# Editing a minibinder against an EcoEI R protein C-terminal domain

Our target is the EcoEI R protein C-terminal domain-containing protein from Eubacteriales.

Target sequence: MLYKYSDLAQQVLQTLLERYMNDGIRDIADTKILEQKEFQHFGSPMKIAKLFGSRAAYLQAVKELQDELYSA

Starting binder: SKEHVENLRQFLKRKAEIYEKQYGPGGDVRYYKRMIKKLNEGLKRLDKRIKEVEKSDLSEKEKKKIIRRIRHKAAILRILRKIVKELLKEE

A model of the two together, with the target as the first chain:
Amino acid sequence: MLYKYSDLAQQVLQTLLERYMNDGIRDIADTKILEQKEFQHFGSPMKIAKLFGSRAAYLQAVKELQDELYSA
Amino acid sequence: SKEHVENLRQFLKRKAEIYEKQYGPGGDVRYYKRMIKKLNEGLKRLDKRIKEVEKSDLSEKEKKKIIRRIRHKAAILRILRKIVKELLKEE
Repeated sequence: MLYKYSDLAQQVLQTLLERYMNDGIRDIADTKILEQKEFQHFGSPMKIAKLFGSRAAYLQAVKELQDELYSA
Repeated sequence: SKEHVENLRQFLKRKAEIYEKQYGPGGDVRYYKRMIKKLNEGLKRLDKRIKEVEKSDLSEKEKKKIIRRIRHKAAILRILRKIVKELLKEE
């Protein structure tokens, strides 16, 4: 699952997981999370989405991460 | 499921390997300990949120729905903590 993404895209997903662990009930699929300090070095939310190829591909990758969490 | 647990284990292990390359021997141990601290803090925040919901003006039906969602996330965090603790013991 994770290994099919570029190193930088993997780091975005890992940062989302770390926020999930620490951020209580916040929804990691809410793209406003990408405006937070931990994501600034990746660039804008649009630039982050381009790491996955598109906004839709980014949202699908986040959904896959959420599905792993909820299915564990 | 064990398949999903194994996927999450590999996800966390790869991040720990990055830390070990950056900090040298023991970097992965530092990463796992940091994640346990974050998970413990997250679990405390979820417990605090449950108490806030119990004190709120919401109906009992709405309280039960919200608390069930919070408890489900807490269960996921406990699974992640168990995974990280197991990875830490392997080091």

Every structure and outcome we discuss is a computer prediction, with nothing measured at the bench.

## 1. Leu80 to Phe

We begin in the binder's third helix, where Leu80 rests against the target's Met21 and Leu69. Introduce Phe and what you get is a large decline in predicted binding. No reliable bound structure emerges, so we can only infer that a rigid ring fits poorly here. We keep the starting binder as our working design.

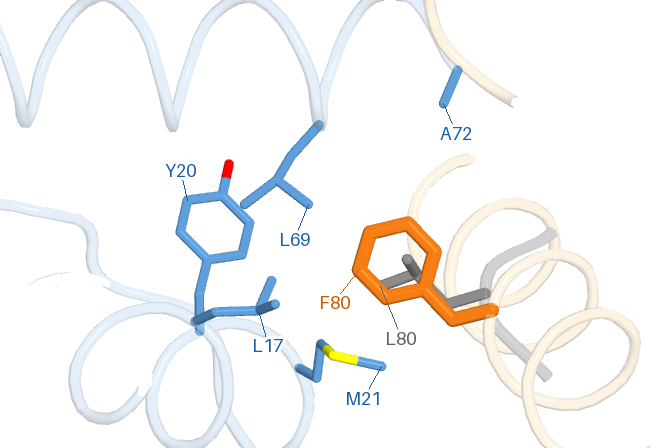
Leu80 to Phe near the target's Met21 and Leu69, with the old side chain gray, the new one orange and target residues blue. Only one of the repeated predictions is pictured each time, with dashes for its possible hydrogen bonds; the text counts only contacts that most of the models share.

## 2. Ser1 to Ile

The binder's Ser1 sits in a loop, hydrogen bonding backbone to backbone with the target's Ser71 and Ala72. The predicted verdict on Ile: a major setback. The complex no longer takes a dependable shape. Ile has the same backbone atoms, so the contacts alone don't explain this. Ser stays.

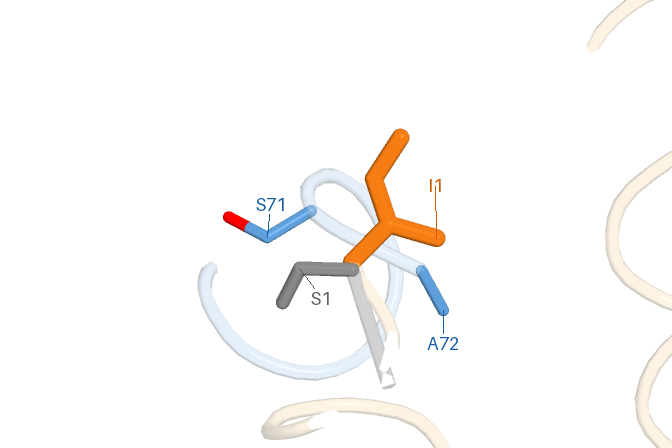
Ser1 to Ile beside the target's Ser71 and Ala72.

## 3. Lys73 to Val

In the binder's third helix, Lys73 lies against the target's Tyr20 and Gly24 and hydrogen bonds to their backbones. Predicted binding with Val worsens sharply. The binder's placement becomes uncertain, perhaps because Val has no polar group to offer this patch. We keep Lys.

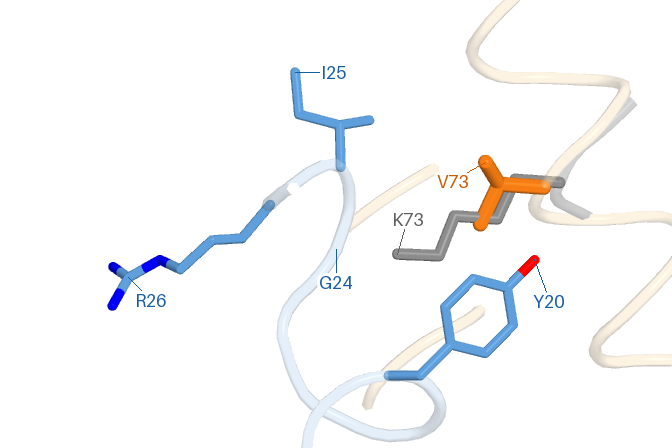
Lys73 to Val, laid onto the earlier pose, near the target's Tyr20 and Gly24.

## 4. His4 to Thr

His4, in the binder's first helix, hydrogen bonds to the target's Glu68 and also touches Ser71 and Ala72. After the edit to Thr, modelled binding is greatly reduced. We get no trustworthy arrangement to inspect. Thr can hydrogen bond too, but it may be too short to stand in for the ring, and His remains.

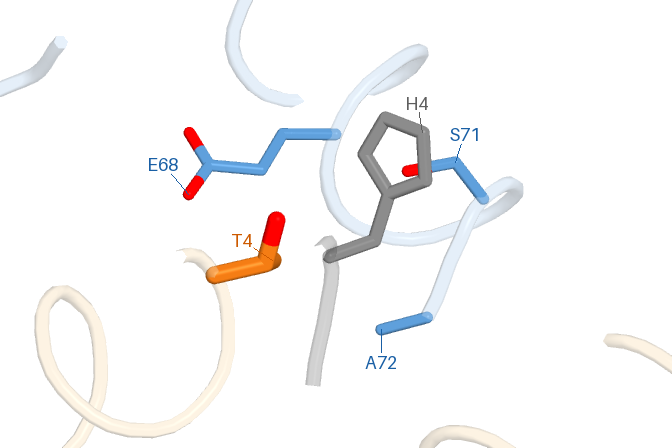
His4 to Thr by the target's Glu68, Ser71 and Ala72.

## 5. His72 to Tyr

Back in the third helix, the binder's His72 leans on the target's Tyr70. Swapped into the working design, Tyr severely impairs predicted binding. The partners find no convincing fit. Possibly the longer ring crowds its neighbour, though that is a guess. We leave His in place.

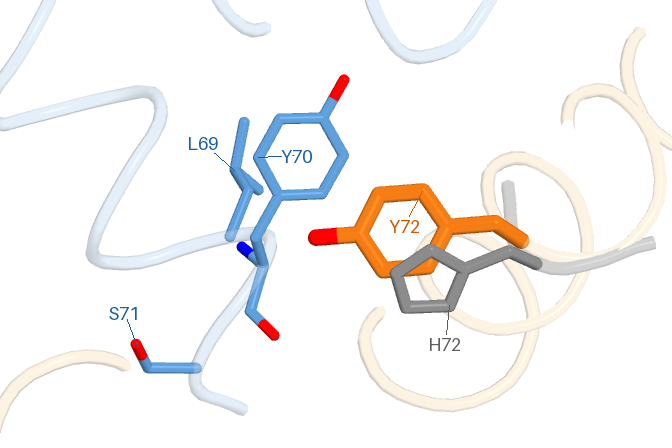
His72 to Tyr, laid onto the earlier pose, next to the target's Tyr70.

## 6. Leu80 to Tyr

We return to the binder's Leu80 and its partners on the target, Met21 and Leu69. Basically, Tyr pushes predicted binding far downward. As with Phe, the bound structure is unreliable. Since the ring fares badly with or without a hydroxyl, shape is a likelier problem than polarity. Leu stays.

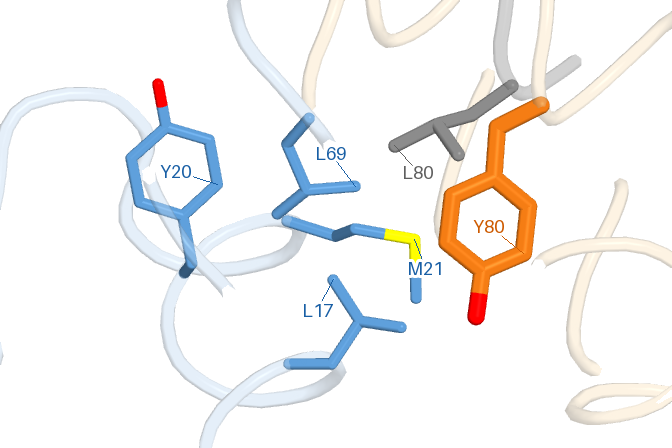
Leu80 to Tyr near the target's Met21 and Leu69.

## 7. Leu8 to Val

Leu8, in the binder's first helix, nestles against the target's Glu68 and Leu69. Put in Val and you get a steep decline in computed binding, with no credible docking. Val is still greasy, but it is shorter and less comfortable in a helix, and either could matter. We still have the starting sequence.

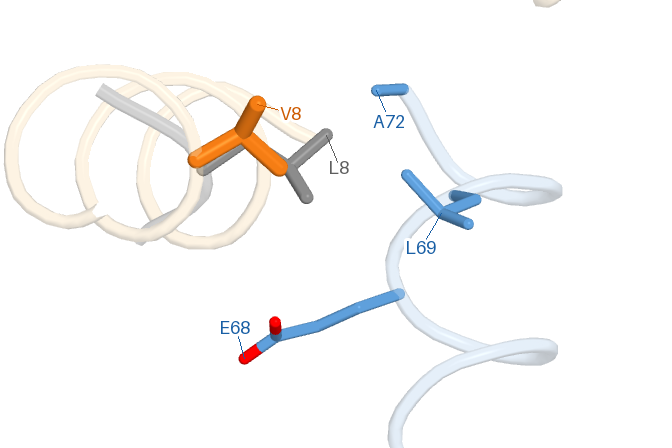
Leu8 to Val beside the target's Glu68 and Leu69.

## 8. Ile70 to Ser and Ile76 to Thr

Both edits fall in the binder's third helix. Ile70 only grazes the target's Ile25, while Ile76 presses on the target's Tyr20, Leu69 and Tyr70. In summary, the pair is a predicted improvement, and it becomes the working design.

Ser70 makes no lasting contact. Thr76 touches the target's Leu69 and hydrogen bonds to its backbone. Elsewhere, the binder's Tyr31 meets Glu18, and its Lys38 and Glu41 hydrogen bond with Asn22, while its Ile79 and Leu80 let go of Ala72 and Leu69, respectively. Thr keeps Ile's branched shape and adds a hydroxyl, which plausibly suits an exposed backbone, but we cannot divide the credit between the edits.

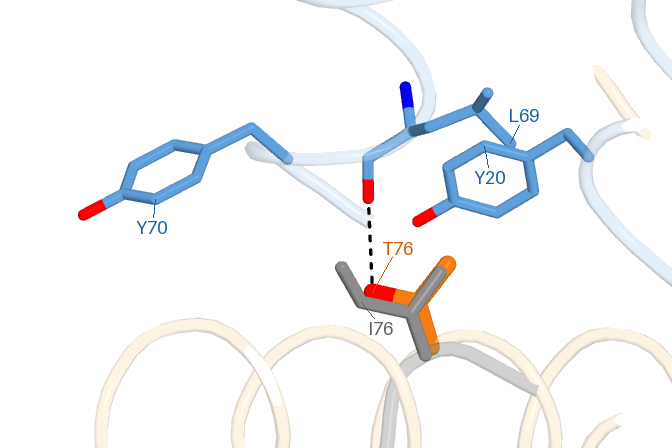
Ile76 to Thr among the target's Tyr20, Leu69 and Tyr70.

## 9. Gly42 to Trp

Now to the binder's second helix, where Gly42 just brushes the target's Met21 and Asn22. With Trp, predicted binding worsens dramatically, and no clear complex forms. Glycine may be what lets the helix approach so closely, leaving no room for a large ring. We keep Gly.

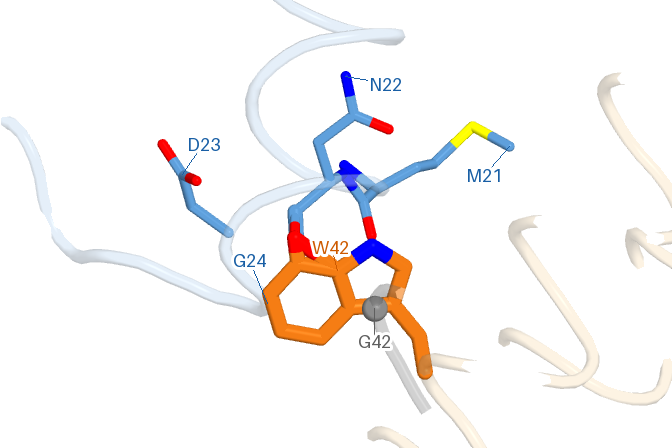
Gly42 to Trp facing the target's Met21 and Asn22.

## 10. Lys38 to Glu and Gly42 to Tyr

In that same helix, the binder's Lys38 touches the target's Asn22 and shares a backbone hydrogen bond with it, while Gly42 skims Met21 and Asn22. Binding after both edits is predicted to be much reduced. We have no dependable structure, and the charge reversal, the added bulk or both could be responsible. Neither edit goes forward.

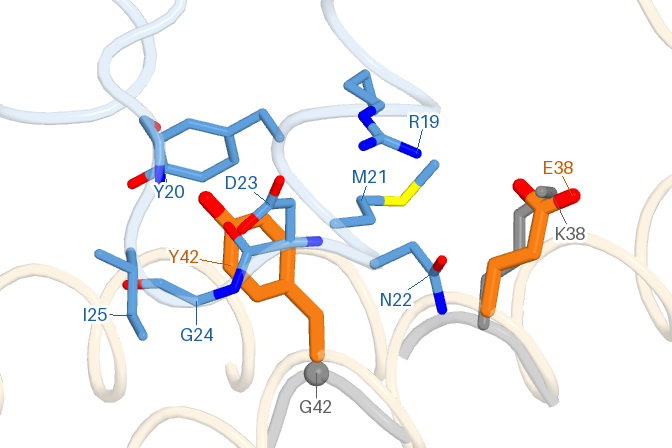
Lys38 to Glu and Gly42 to Tyr, laid onto the earlier pose, near the target's Met21 and Asn22.

## 11. Arg45 to Asn

Further along the second helix, the binder's Arg45 hydrogen bonds to both the backbone and side chain of the target's Asn22. Placed in the working design, Asn impairs predicted binding. It makes only glancing contact with Asn22 and loses the hydrogen bonds, so being polar is apparently not enough without Arg's reach. Arg stays.

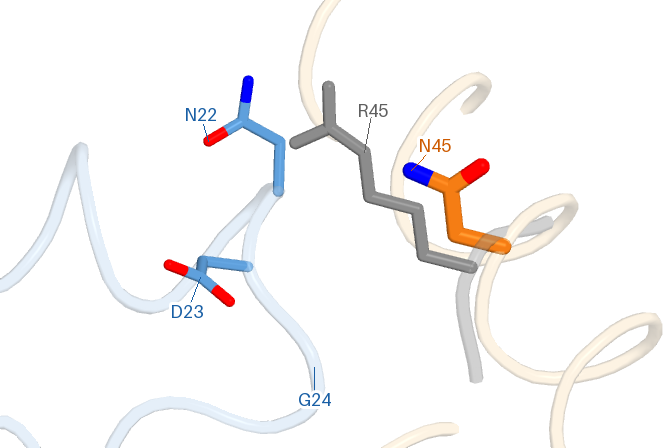
Arg45 to Asn by the target's Asn22.

## 12. Leu77 to Asp

Leu77, in the binder's third helix, sits against the target's Tyr20 and Met21. Put simply, Asp drives computed binding a long way down.

Asp77 hardly reaches Tyr20. The binder's Met35 loses Glu18, and its Lys38 and Glu41 lose their hydrogen bonds with Asn22. New contacts, including a salt bridge from the binder's Lys15 to Glu18, don't compensate. A charge is probably costly against this hydrophobic patch, and we keep Leu.

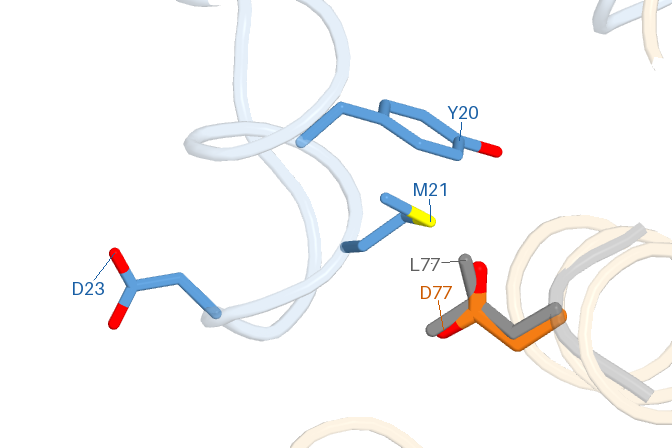
Leu77 to Asp near the target's Tyr20 and Met21.

## 13. Leu39 to Met

The binder's Leu39, in the second helix, also touches the target's Met21. Introduce Met and you get a decline in predicted binding.

Met39 still touches Met21, and the binder's Arg34 gains a salt bridge to Glu18. But the binder's Leu80 loses Met21, its Tyr31 loses Glu18, and its Lys38 loses the hydrogen bond with Asn22. The longer, more flexible chain may unsettle the surrounding fit. Leu remains.

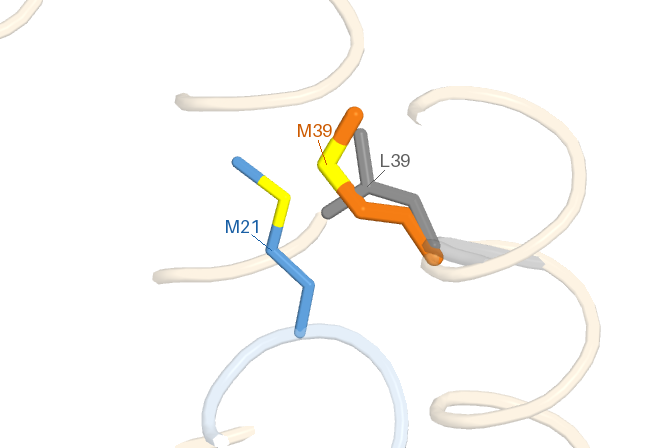
Leu39 to Met against the target's Met21.

## 14. Leu46 to Gln and Leu80 to Ala

The binder's Leu46, in the second helix, contacts the target's Gly24, and its Leu80, in the third, contacts Met21. The summary for this pair: a large predicted setback, with no believable bound structure. Each edit removes hydrophobic surface, which could loosen the interface or the binder's own core. We can't tell which edit matters more, and we take neither.

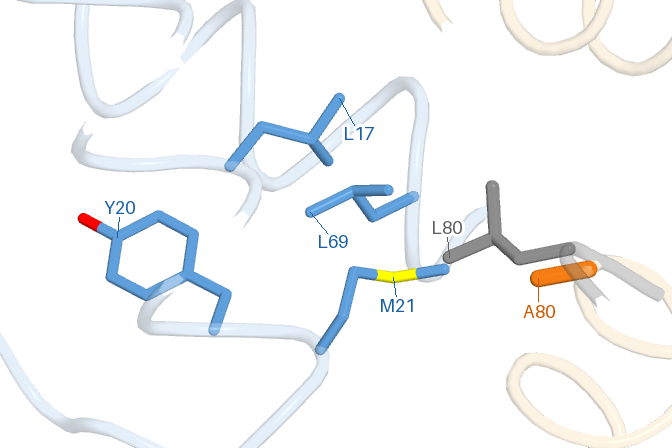
Leu80 to Ala near the target's Met21 and Leu69.

## 15. Arg14 to Asn

In the first helix, the binder's Arg14 forms a salt bridge with the target's Asp7 and hydrogen bonds to Gln10. Modelled binding with Asn worsens.

Asn14 merely grazes the target's Tyr3, Gln10 and Gln14. Other contacts reshuffle: the binder's Arg34 pairs with Glu18 as its Tyr31 leaves, and its Ile18 picks up Gln11. A short, neutral side chain cannot replace the salt bridge, which likely explains the loss. We keep Arg.

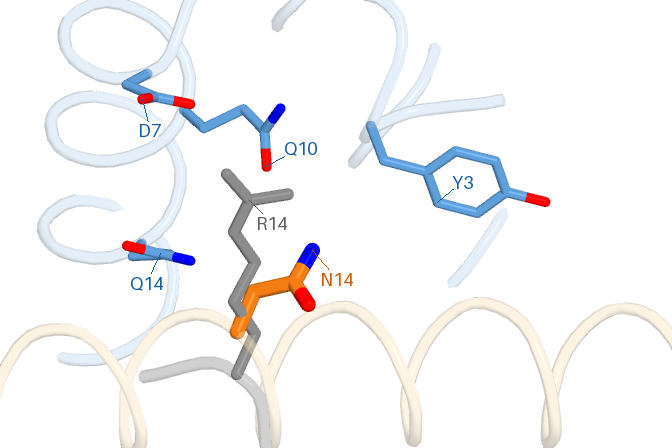
Arg14 to Asn near the target's Tyr3, Asp7, Gln10 and Gln14.

## 16. Gly42 to Tyr

This round makes the Tyr edit alone, where the binder's Gly42 lightly touches the target's Met21 and Asn22. Afterward, predicted binding is drastically reduced, and the placement is again uncertain. Together with Trp, this suggests too little space for a ring. Tyr alone could therefore account for round 10, leaving the effect of Lys38 to Glu unknown. Gly stays.

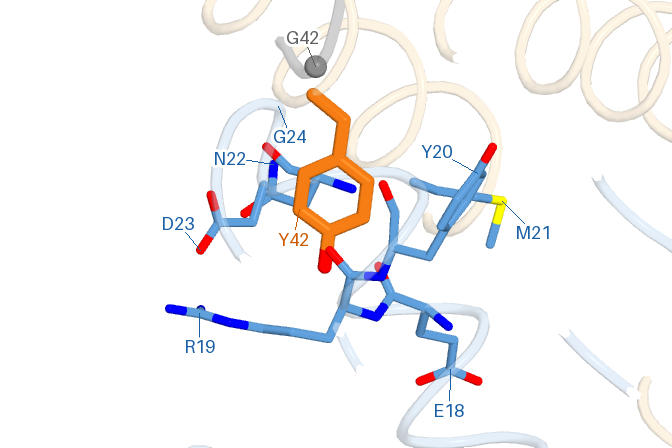
Gly42 to Tyr, laid onto the earlier pose, by the target's Met21 and Asn22.

## 17. Arg34 to Tyr

Arg34, in the binder's second helix, has no consistent partner on the target. Swapped into the working design, Tyr boosts predicted binding, and we carry it forward.

Tyr34 lies against the target's Glu18 and hydrogen bonds to it. A firm ring with a polar tip may hold that residue better than a mobile Arg. The first helix adjusts too: the binder's Arg14 gains hydrogen bonds to the backbone of Tyr3 and Tyr5, its Phe11 trades Gln14 for Leu65, and its His4 and Leu8 lose Ala72 and Leu69, respectively.

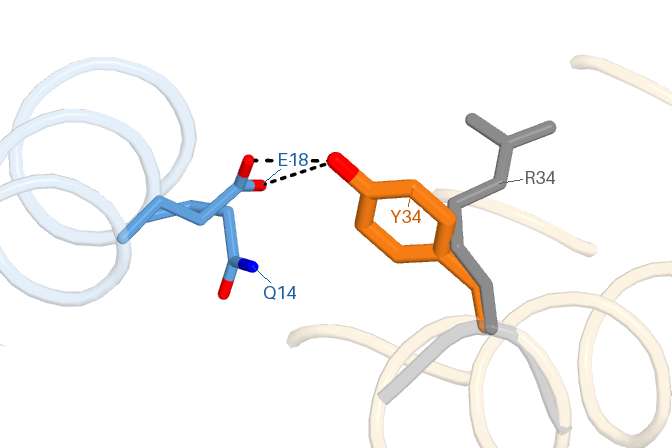
Arg34 to Tyr, with the old binder laid onto the new pose, near the target's Gln14 and Glu18.

## 18. Lys15 to Leu

The binder's Lys15, in the first helix, touches the target's Gln10 and Gln14 and hydrogen bonds to Gln10. Basically, Leu pushes predicted binding upward, so it joins the working design.

Leu15 gives up the hydrogen bond but rests on Gln10, Gln11 and Gln14. The binder's Ile18 now touches Gln11 and its Gln22 hydrogen bonds to it, though its Phe11 loses Leu65. Glutamines have nonpolar stems, and covering them may be worth more than an exposed hydrogen bond.

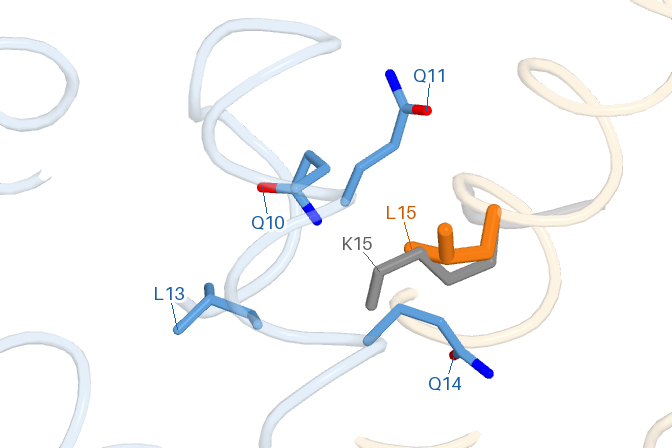
Lys15 to Leu among the target's Gln10, Gln11 and Gln14.

## 19. Lys73 to Asp

The binder's Lys73 now touches the target's Tyr20 and hydrogen bonds to the backbone of Tyr20 and Asp23. Introduce Asp and you get essentially no shift in predicted binding. Asp73 still touches Tyr20 and hydrogen bonds to it. Compared with Val, tried on the starting binder, this suggests that hydrogen bonding matters more here than the sign of the charge. With nothing gained, Lys stays.

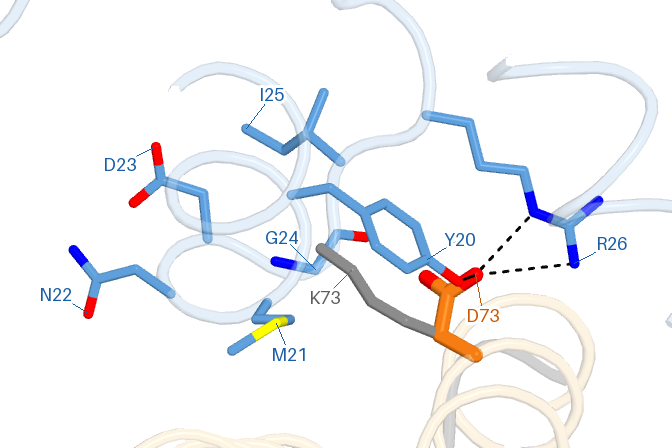
Lys73 to Asp near the target's Tyr20 and Asp23.

## What this target wants

The best design carries Lys15 to Leu, Arg34 to Tyr, Ile70 to Ser and Ile76 to Thr. It is predicted to bind far better than the starting binder, with a confidently modelled interface.

Final sequence: SKEHVENLRQFLKRLAEIYEKQYGPGGDVRYYKYMIKKLNEGLKRLDKRIKEVEKSDLSEKEKKKIIRRSRHKAATLRILRKIVKELLKEE

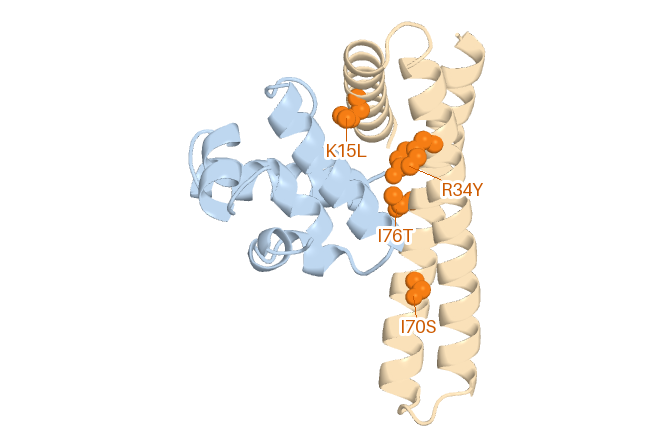
The final complex, with the target pale blue, the binder pale orange and the edited side chains as orange spheres.

Around the target's Tyr20 and Met21, the predictions favor hydrophobic side chains, with Leu at binder positions 39 and 77. They also favor keeping Leu8, and Leu80 even though it makes no notable target contact in the final complex.

For the polar surface, they favor reach and fit: Arg14 for the target's Asp7 and nearby backbone, Arg45 for Asn22, Tyr34 for Glu18, and Leu15 across the glutamines. Near the target's C-terminus, they favor Ser1, His4, His72 and Thr76, the last tested only alongside Ser70. Binder position 73 appears to need a hydrogen-bonding side chain of either charge.

Finally, the predictions argue against aromatic rings at binder positions 42 and 80, Tyr at 72, Met at 39, an acid at 77, and shorter side chains at 4, 8, 14 and 45.